# Designing a minibinder against a HIT domain-containing protein

The target is a HIT domain-containing protein from the Microgenomates group.

Target sequence: MVKDCIFCQEIEDIKHNKIDPFFVTELKTGYVSLGHNQYYRGYCLFISKIHASELHKLDSEFKKQFLIEMALVGEVIHTSFQPKKINIELLGNSHPHLHWHIIPRYKHDILPKIPVWNNSEFLKNKKRPSESQLNSLKKVLLYGFDTILKG

Starting minibinder sequence: MTREELLKELKEIKDELEELLAKYPNDDDLEALVAQATFVINLNKRGKISKKQLEKHVKELRKKLKEAKEKVKKEEKQ

Co-folded model of the target and the binder:
């Protein structure tokens, strides 16, 4: 575990069964968590199990599966929430531990054609879900993952 | 039941859940059930669910609809 990495800490918390209300499910290469800002409803992170700063630093087999599972997470979110489009972004300038932002974009969103990170409403007016809303989002996503993986 | 009959039943289940949600628009559990029914419909449209899987989900969602109706009836009596 890297001590100053928030994602390594989140992973350790999950492994030790600490309650994480945003945690959704574990896949082979990473963890699916809901974003703390649900301005874009269904926004999730897919966080690599491996602390690495770049895709090319990953073992080849892990990297292949990580990319496949990222696409799977996008499919579950798209099927669950029926957005107009999914934005999938690998950034990491502030937190280099590999994590995908998987962000649904809706027809009636404010400024629907600009990049997510240029939308001041998203950045300034955070929409933290209530406990009930969070539980509902998790139920929807877990149903979707269960259906696709067990099929 | 045929795939077409199962899909028809699933759409009817979704319609009934949407009617309940319209009466109780802040009920997160009803919202989740509508989303779950929609998920299975979309998976079927994309050819990504077997008839056996579709039948299992339809039966489960029918049960959840019945439970949701009973919960609403109890709350209205209070």
């Amino acid at each position: 575990m890297v001590k100053d990495c928030i994602f390594c800490q989140e992973i350790e918390d999950i492994k030790h069964n600490k309650i994480d209300p945003f945690f959704v499910t574990e896949l082979k290469t990473g963890y699916v968590s809901l974003g703390h800002n649900q301005y874009y409803r269904g926004y999730c992170l897919f966080i690599s199990k491996i602390h690495a700063s770049e895709l090319h630093k990953l073992d080849s087999e892990f990297k292949k599966q990580f990319l496949i599972e990222m696409a799977l997470v996008g499919e579950v979110i798209h099927t669950s929430f029926q957005p107009k489009k999914i934005n999938i972004e690998l950034l990491g300038n502030s937190h280099p531990h590999l994590h995908w932002h998987i962000i649904p974009r809706y027809k009636h969103d404010i400024l629907p054609k600009i990049p997510v990170w240029n939308n001041s409403e998203f950045l300034k007016n955070k929409k933290r879900p209530s406990e009930s809303q969070l539980n509902s989002l998790k139920k929807v996503l877990l149903y979707g993952f269960d259906t696709i993986l067990k099929g | 039941m045929t795939r077409e009959e199962l899909l028809k039943e699933l759409k009817e289940i979704k319609d009934e859940l949407e009617e309940l949600l319209a009466k109780y628009p802040n009920d997160d559990d009803l919202e989740a059930l509508v989303a779950q029914a929609t998920f299975v419909i979309n998976l079927n449209k994309r050819g990504k669910i077997s008839k056996k899987q579709l039948e299992k989900h339809v039966k489960e969602l029918r049960k959840k609809l019945k439970e949701a109706k009973e919960k609403v009836k109890k709350e209205e009596k209070q």

Every structure and every outcome below was computed by models, and none has been checked by experiment.

## Glutamine 36 to methionine, valine 40 to alanine

The starting design was the first incumbent, the design each variant had to beat. This variant carried two mutations in the binder's helix 2. Gln36 and Val40 had both packed against the target's Tyr143. Together, the mutations were predicted to be neutral, and the incumbent stayed. Met36 reached Lys139 as well as Tyr143, while Ala40 all but lost Tyr143. A longer side chain at one position may have offset a shorter one at the other, but the pair cannot separate the two effects.

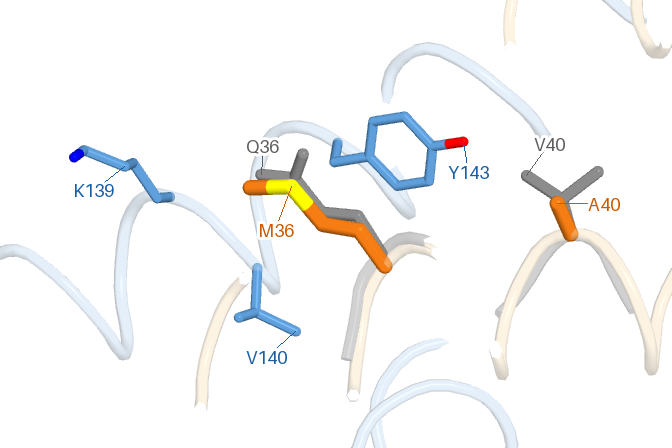
Close-up of glutamine 36 to methionine and valine 40 to alanine near target residues Lys139, Val140 and Tyr143, with the old side chains in gray, the new ones in orange and the target's residues in blue. In every panel, a dashed line is a polar contact in that particular model; some don't hold up in repeat predictions, and the text doesn't count them.

## Glutamic acid 31 to serine, glutamine 36 to methionine

The same methionine was tried again, now with a change one helical turn or so earlier. Glu31, in helix 2, had formed a salt bridge with the target's Arg41, and Gln36 had packed on Tyr143. Predicted affinity was essentially unchanged, so neither mutation was kept. Ser31 made no lasting contact with the target, and Met36 again lay against Lys139 and Tyr143. The lost charge pair may have been balanced by the methionine, though this variant does not isolate either.

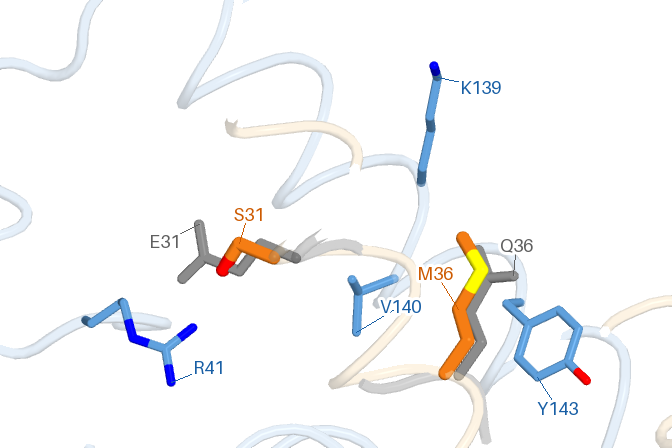
Close-up of glutamic acid 31 to serine and glutamine 36 to methionine, with target residues Arg41, Lys139, Val140 and Tyr143.

## Glutamine 36 to leucine, asparagine 42 to glutamine, glutamine 53 to asparagine

Three mutations were combined here. In helix 2, Gln36 had packed on Tyr143 and Asn42 had hydrogen-bonded to the target's Gln82; in helix 3, Gln53 had rested on Gly151. The variant was predicted to be deleterious, and the incumbent stood. The model could not place this binder reliably, so there are no new contacts to interpret and no way to tell which mutation did the harm.

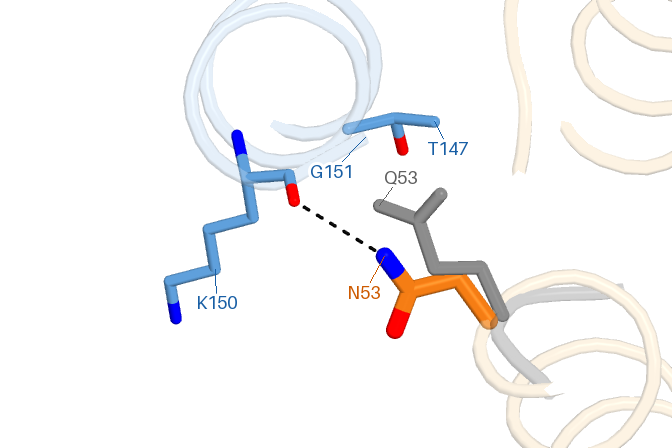
Close-up of glutamine 53 to asparagine, with target residues Thr147, Lys150 and Gly151.

## Glutamine 36 to methionine, leucine 61 to phenylalanine

Methionine returned at position 36, this time with a mutation in helix 3. Gln36 had packed on Tyr143, while Leu61 had only come near that same target residue. The pair was predicted to be strongly beneficial and became the new incumbent, carrying both mutations forward. Met36 now touched Lys139, Val140 and Tyr143, and Phe61 packed on Tyr143. A likely reason is that the larger aromatic side chain covered more of the tyrosine, although phenylalanine 61 was not tested without methionine 36.

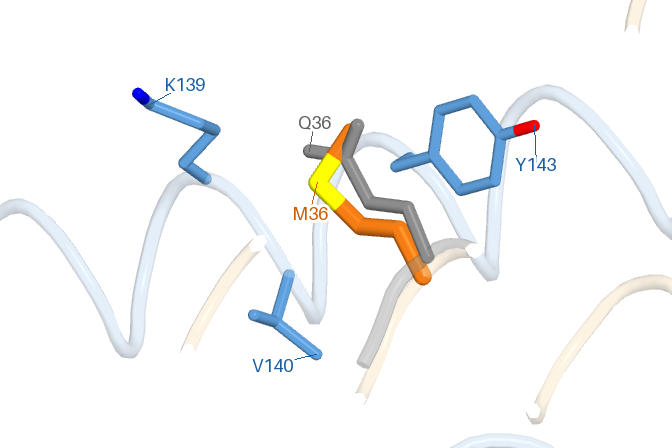
Close-up of glutamine 36 to methionine, with target residues Lys139, Val140 and Tyr143.

## Threonine 38 to lysine, phenylalanine 39 to tyrosine, valine 40 to phenylalanine

This variant changed three neighbors in helix 2. Thr38 had packed on Gln82 and Val40 on Tyr143. Between them, Phe39 had touched Val76, Thr79, Ser80, Gly144 and Thr147 of the target. Predicted affinity decreased sharply, and all three mutations were dropped. No trustworthy placement emerged for the new side chains. Tyrosine's added hydroxyl may have been unwelcome where phenylalanine had been so closely surrounded, but the lysine or the bulkier residue 40 could equally be to blame.

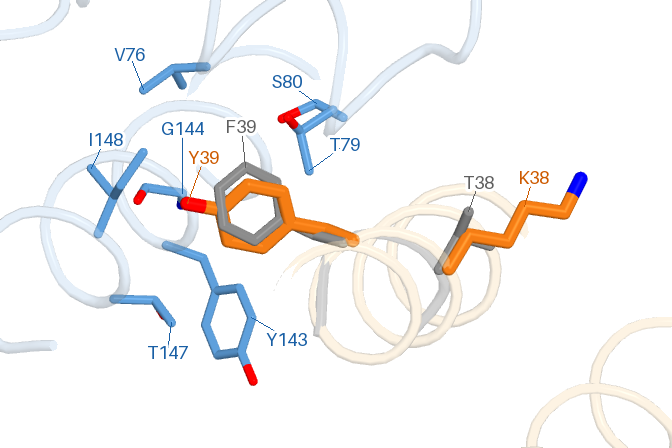
Close-up of threonine 38 to lysine and phenylalanine 39 to tyrosine, with the variant laid onto the earlier design's pose and target residues Val76, Thr79, Ser80, Tyr143, Gly144, Thr147 and Ile148 drawn.

## Alanine 35 to valine, lysine 48 to arginine

One mutation fell in helix 2 and the other in the loop after it. Ala35 had packed on the target's Val140, and Lys48 had formed a salt bridge with Glu75. The variant was predicted to be beneficial, and both mutations entered the incumbent. Val35 touched Ser80 in addition to Val140. Arg48 kept the salt bridge and also packed on Ile148. Both new side chains are larger and kept the character of the old ones, which probably helped, but their shares cannot be divided.

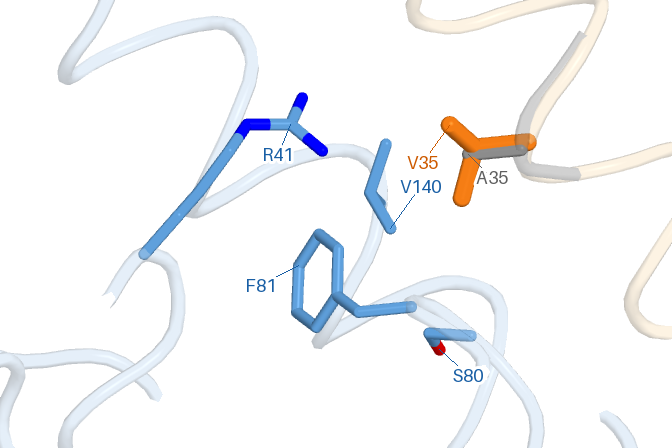
Close-up of alanine 35 to valine, with target residues Arg41, Ser80, Phe81 and Val140.

## Valine 35 to histidine

A single mutation revisited position 35, where the incumbent's valine packed on Ser80 and Val140. It was predicted to be neutral, and valine stayed. His35 hydrogen-bonded to Arg41 and to the backbone of Ser80, and it packed on Phe81 and Val140. The new polar contacts may have done no more than repay the loss of a nonpolar side chain.

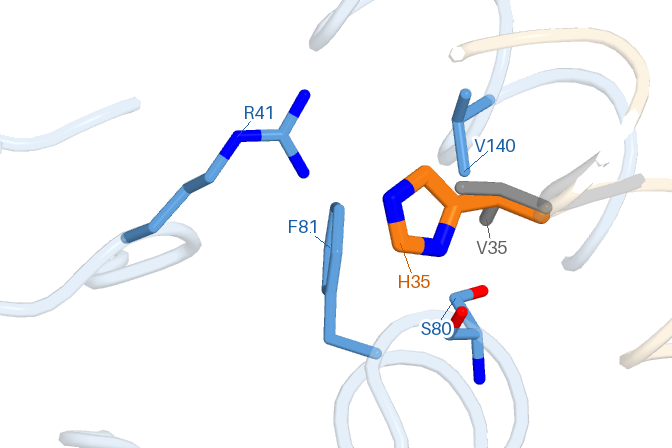
Close-up of valine 35 to histidine, with target residues Arg41, Ser80, Phe81 and Val140.

## Methionine 36 to tryptophan, arginine 46 to lysine, arginine 48 to valine

Met36 had lain against Lys139, Val140 and Tyr143. Arg46, near the end of helix 2, had packed on Glu75, formed a salt bridge with it and hydrogen-bonded to Thr79; Arg48, in the loop, had also paired with Glu75 and packed on Ile148. The three mutations together were predicted to be strongly deleterious, and the incumbent was unchanged. The binder settled in a different pose. Trp36 had no lasting contact, Lys46 packed on Thr147, and Val48 only came near Tyr143. Both salt bridges with Glu75 were gone, a probable part of the loss, but the shifted pose prevents a finer assignment.

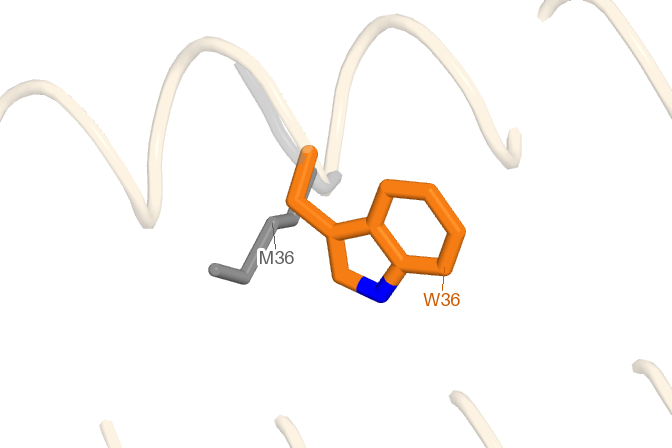
Close-up of methionine 36 to tryptophan, with the old binder laid onto the new pose and no target residue close enough to be drawn.

## Arginine 48 to glutamic acid

This mutation tested the loop position alone. Arg48 had formed a salt bridge with Glu75 and packed on Ile148. Reversing its charge was predicted to be deleterious, so arginine remained. Glu48 sat close to Glu75, and Arg46 lost its packing on that residue, while Phe39 gained contact with Ile148. Repulsion between two negative charges is the likeliest reason.

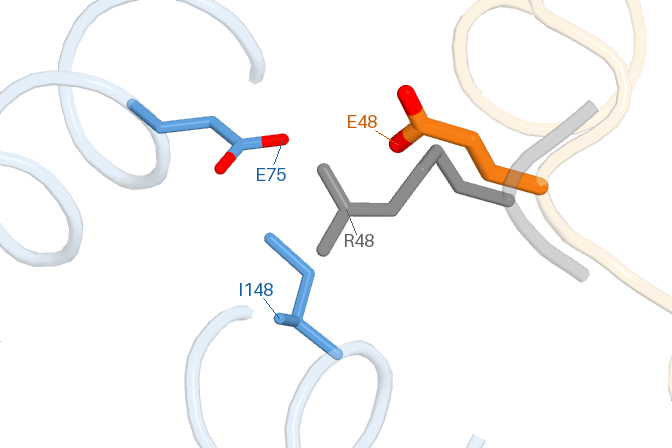
Close-up of arginine 48 to glutamic acid, with target residues Glu75 and Ile148.

## Phenylalanine 39 to tyrosine, arginine 46 to glutamic acid

Both mutations were in helix 2. Phe39 had packed on Val76, Thr79, Ser80, Gly144 and Thr147. Arg46 had contacted Glu75 through packing and a salt bridge, and had hydrogen-bonded to Thr79. Predicted affinity fell by a large margin, leaving the incumbent in place. The modelled position was too uncertain to read contacts from. An acidic residue 46 would be expected to repel Glu75, yet tyrosine 39 may also have contributed.

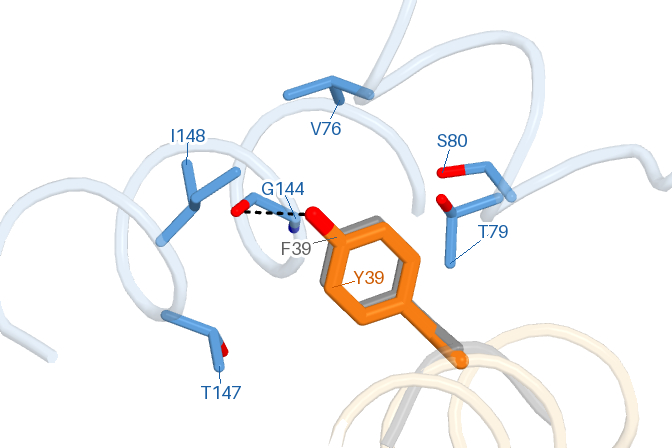
Close-up of phenylalanine 39 to tyrosine, with target residues Val76, Thr79, Ser80, Gly144, Thr147 and Ile148.

## Leucine 43 to isoleucine, phenylalanine 61 to tyrosine

Leu43, in helix 2, had packed on Thr147 and Ile148; Phe61, in helix 3, had packed on Tyr143. This pair was predicted to be deleterious, and neither mutation was retained. Ile43 kept Ile148 but lost Thr147, and Tyr61 hardly met Tyr143. The reduced nonpolar contact at both places plausibly explains the decline, without showing which mattered more.

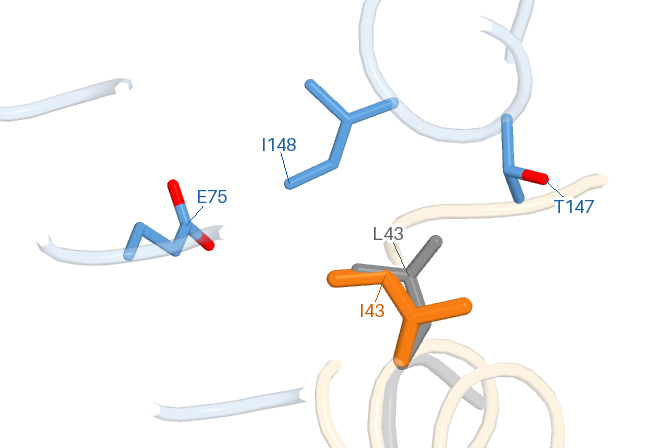
Close-up of leucine 43 to isoleucine, with target residues Glu75, Thr147 and Ile148.

## Aspartic acid 28 to threonine, methionine 36 to tyrosine, phenylalanine 39 to tyrosine

All three positions lie in helix 2. Asp28 had hydrogen-bonded to Ser132 through its side chain and to Ser136 through its backbone, and had packed on Ser132 and Gln133. Met36 had covered Lys139, Val140 and Tyr143, and Phe39 had packed on Val76, Thr79, Ser80, Gly144 and Thr147. The variant was predicted to be strongly deleterious and was set aside. In a changed pose, Thr28 only approached Lys127 and Gln133, Tyr36 had no stable contact, and Tyr39 packed on Val140 and Tyr143 instead. The extra polarity at two nonpolar contact positions may have contributed, but no single mutation can be held responsible.

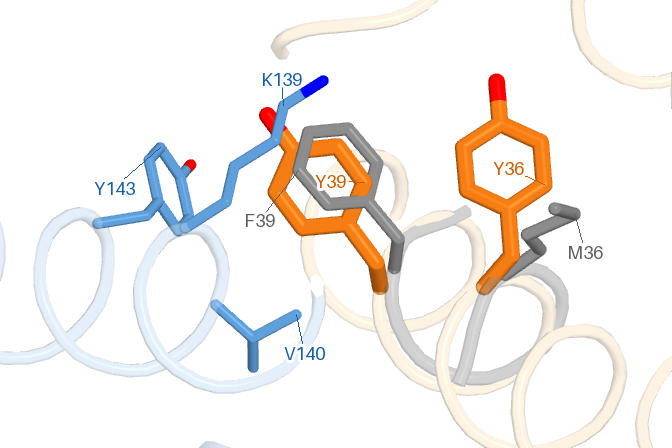
Close-up of methionine 36 to tyrosine and phenylalanine 39 to tyrosine, with the old binder laid onto the new pose and target residues Lys139, Val140 and Tyr143 drawn.

## Aspartic acid 29 to glutamic acid, methionine 36 to leucine

Asp29 had formed a salt bridge with Lys139, and Met36 had packed on Lys139, Val140 and Tyr143. These two helix 2 mutations look mild, since one preserved the charge and the other the nonpolar character. Even so, predicted affinity dropped heavily, and the incumbent held. The binder could not be placed with confidence, and the contacts do not explain so large an effect.

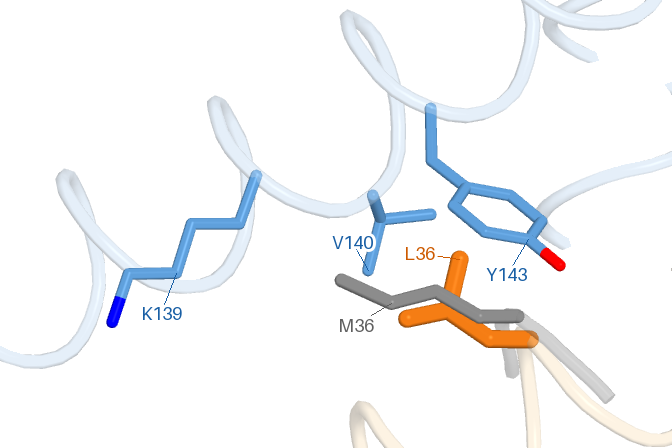
Close-up of methionine 36 to leucine, with target residues Lys139, Val140 and Tyr143.

## Glutamic acid 31 to phenylalanine

Here, helix 2 lost the acidic residue that had formed a salt bridge with Arg41. The single mutation was predicted to be beneficial, and Phe31 joined the incumbent. It packed on Arg41 in place of the charge pair. An aromatic ring can interact favorably with a positively charged arginine, which may be why the exchange paid off.

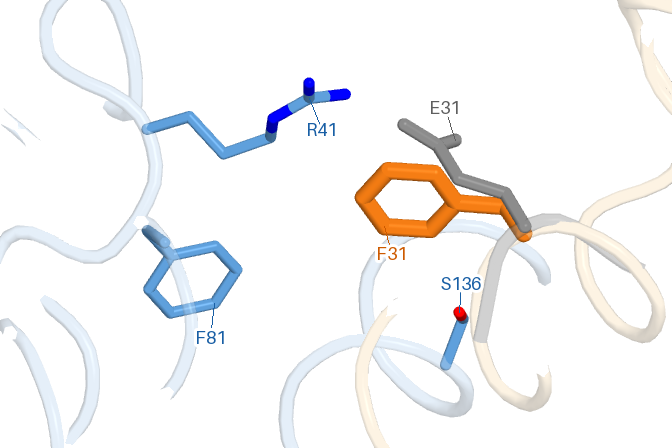
Close-up of glutamic acid 31 to phenylalanine, with target residues Arg41, Phe81 and Ser136.

## Aspartic acid 29 to alanine, valine 35 to histidine, glutamic acid 60 to tyrosine

By now Asp29 only skirted Lys139, Val35 packed on Ser80 and Val140, and Glu60, in helix 3, had no lasting contact. The combination was predicted to be beneficial, and all three mutations were carried into the incumbent. Ala29 merely neared Ser136. His35 hydrogen-bonded to the backbone of Ser80 and packed on Phe81 and Val140, while Tyr60 packed on Tyr143. Elsewhere, Ala32 gained contact with Ser136. The added aromatic contact at residue 60 may have helped, but the three effects were not separated.

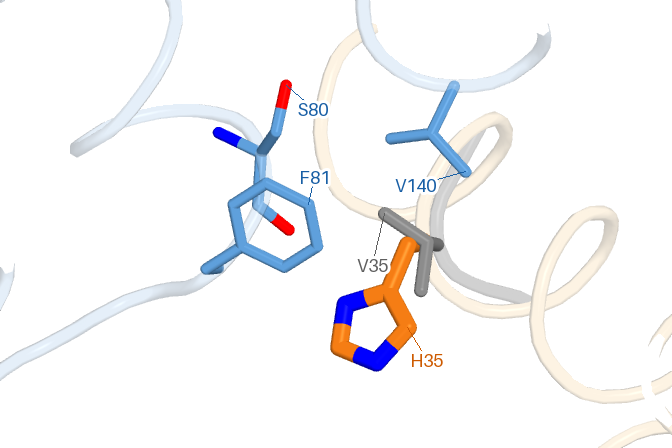
Close-up of valine 35 to histidine, with target residues Ser80, Phe81 and Val140.

## Leucine 7 to alanine, isoleucine 49 to phenylalanine

Leu7, in helix 1, had no lasting target contact, and Ile49, in the loop, had just brushed Thr147. Together the mutations were predicted to be neutral, and the incumbent did not change. Phe49 packed on Thr147 and Gly151, but Arg48 lost its packing on Ile148 and His57 lost its packing on Tyr143. These gains and losses may have canceled.

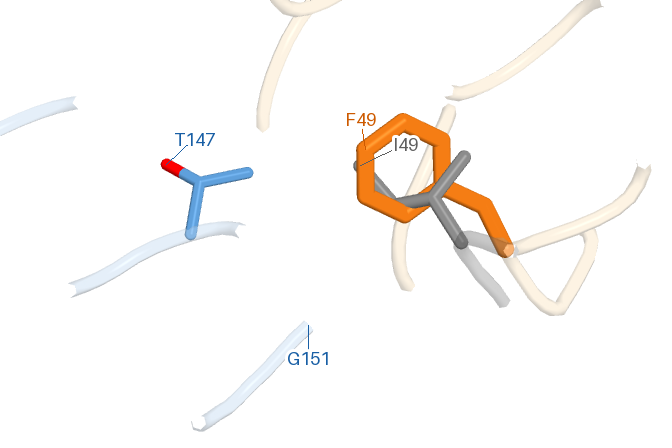
Close-up of isoleucine 49 to phenylalanine, with target residues Thr147 and Gly151.

## Valine 40 to alanine

This mutation, alone this time, shortened the helix 2 side chain that had packed on Tyr143. The model predicted a neutral effect, and valine was kept. Ala40 had little contact with Tyr143, and Tyr60 lost its packing there, whereas Phe39 gained some. That gain may have compensated for the smaller side chain.

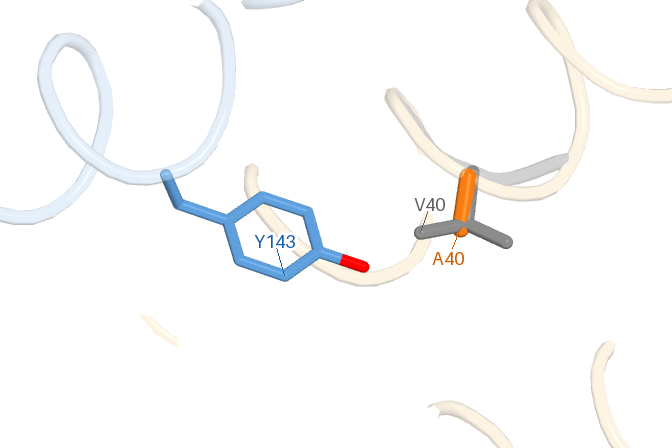
Close-up of valine 40 to alanine, with target residue Tyr143.

## Isoleucine 49 to phenylalanine

The loop mutation was next tested without the change in helix 1. Ile49 had made only slight contact with Thr147. Predicted affinity again stayed about level, and isoleucine remained. Phe49 packed on Thr147 and Gly151, and His57 hydrogen-bonded to the backbone of Gly151. As before, Arg48 lost Ile148 and His57 lost its packing on Tyr143, so new contacts probably just replaced old ones.

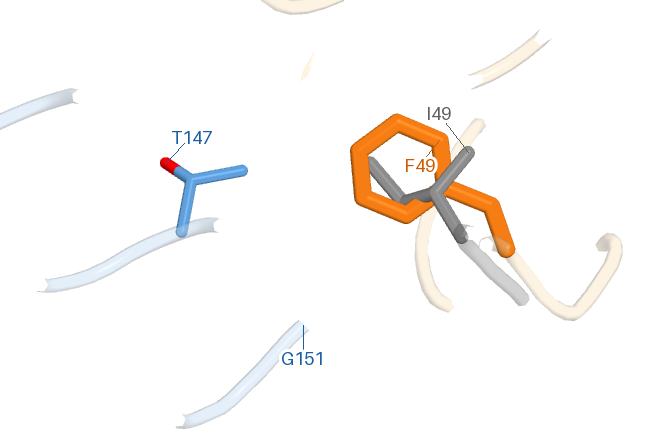
Close-up of isoleucine 49 to phenylalanine, with target residues Thr147 and Gly151.

## Lysine 56 to arginine

Lys56, in helix 3, had no lasting contact with the target. Its replacement was predicted to be neutral, and the incumbent stayed. Arg56 made no lasting contact either, and the positive charge was unchanged, so little effect would be expected.

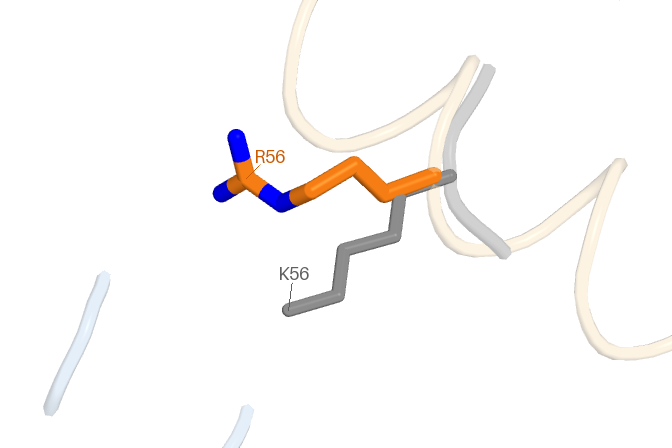
Close-up of lysine 56 to arginine, with no target residue close enough to be drawn.

## The best design

The best design overall was the incumbent that gained alanine 29, histidine 35 and tyrosine 60. It also carries phenylalanine 31, methionine 36, arginine 48 and phenylalanine 61, and its predicted affinity is far higher than that of the starting design.

Final sequence: MTREELLKELKEIKDELEELLAKYPNDDALFALVHMATFVINLNKRGRISKKQLEKHVKYFRKKLKEAKEKVKKEEKQ

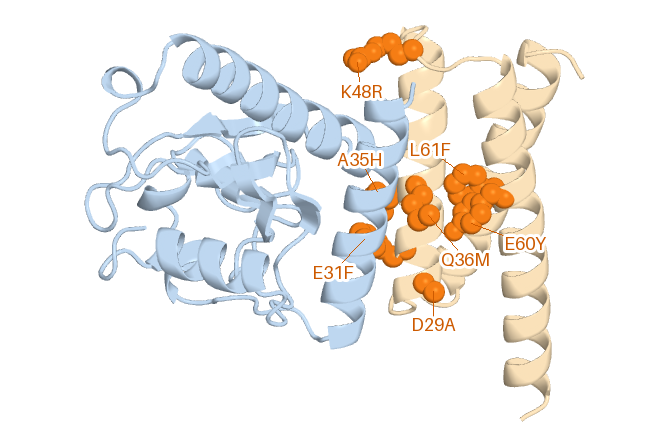
The whole final complex, with the target in pale blue, the binder in pale orange and the side chains that differ from the start shown as orange spheres.

## What this target wants from a binder

The predictions favor a largely nonpolar face on helix 2, supported by aromatic residues from helix 3. Phenylalanine 39 is central, touching Val76, Thr79, Ser80, Gly144, Thr147 and Ile148. Every variant with tyrosine there was predicted to be much worse, though always alongside other mutations. Methionine suits position 36, against Lys139, Val140 and Tyr143; leucine, tyrosine and tryptophan appeared only in losing combinations. Phenylalanine 61 and tyrosine 60 add aromatic contact with Tyr143, but neither was isolated.

At position 31, phenylalanine against Arg41 was favored over glutamic acid in a direct comparison. Position 35 accepts valine or histidine about equally when only that residue changes. Leucine 43 is worth keeping against Thr147 and Ile148, with the caution that its one replacement came with a second mutation.

Around Glu75, the binder should be positively charged. Arginine 48 has the clearest support, because glutamic acid there was predicted to be harmful by itself; arginine 46 fits the same pattern, less conclusively. Aspartic acid 28 is a sensible choice beside Ser132 and Gln133, though its replacement was tested only in a group.

Acidic residues near Glu75 should be avoided, as should casual substitutions at positions 36 and 39. Changes at positions 40 (to alanine), 49 (to phenylalanine) and 56 (to arginine) were predicted to matter little, so the predictions give no reason to prefer them.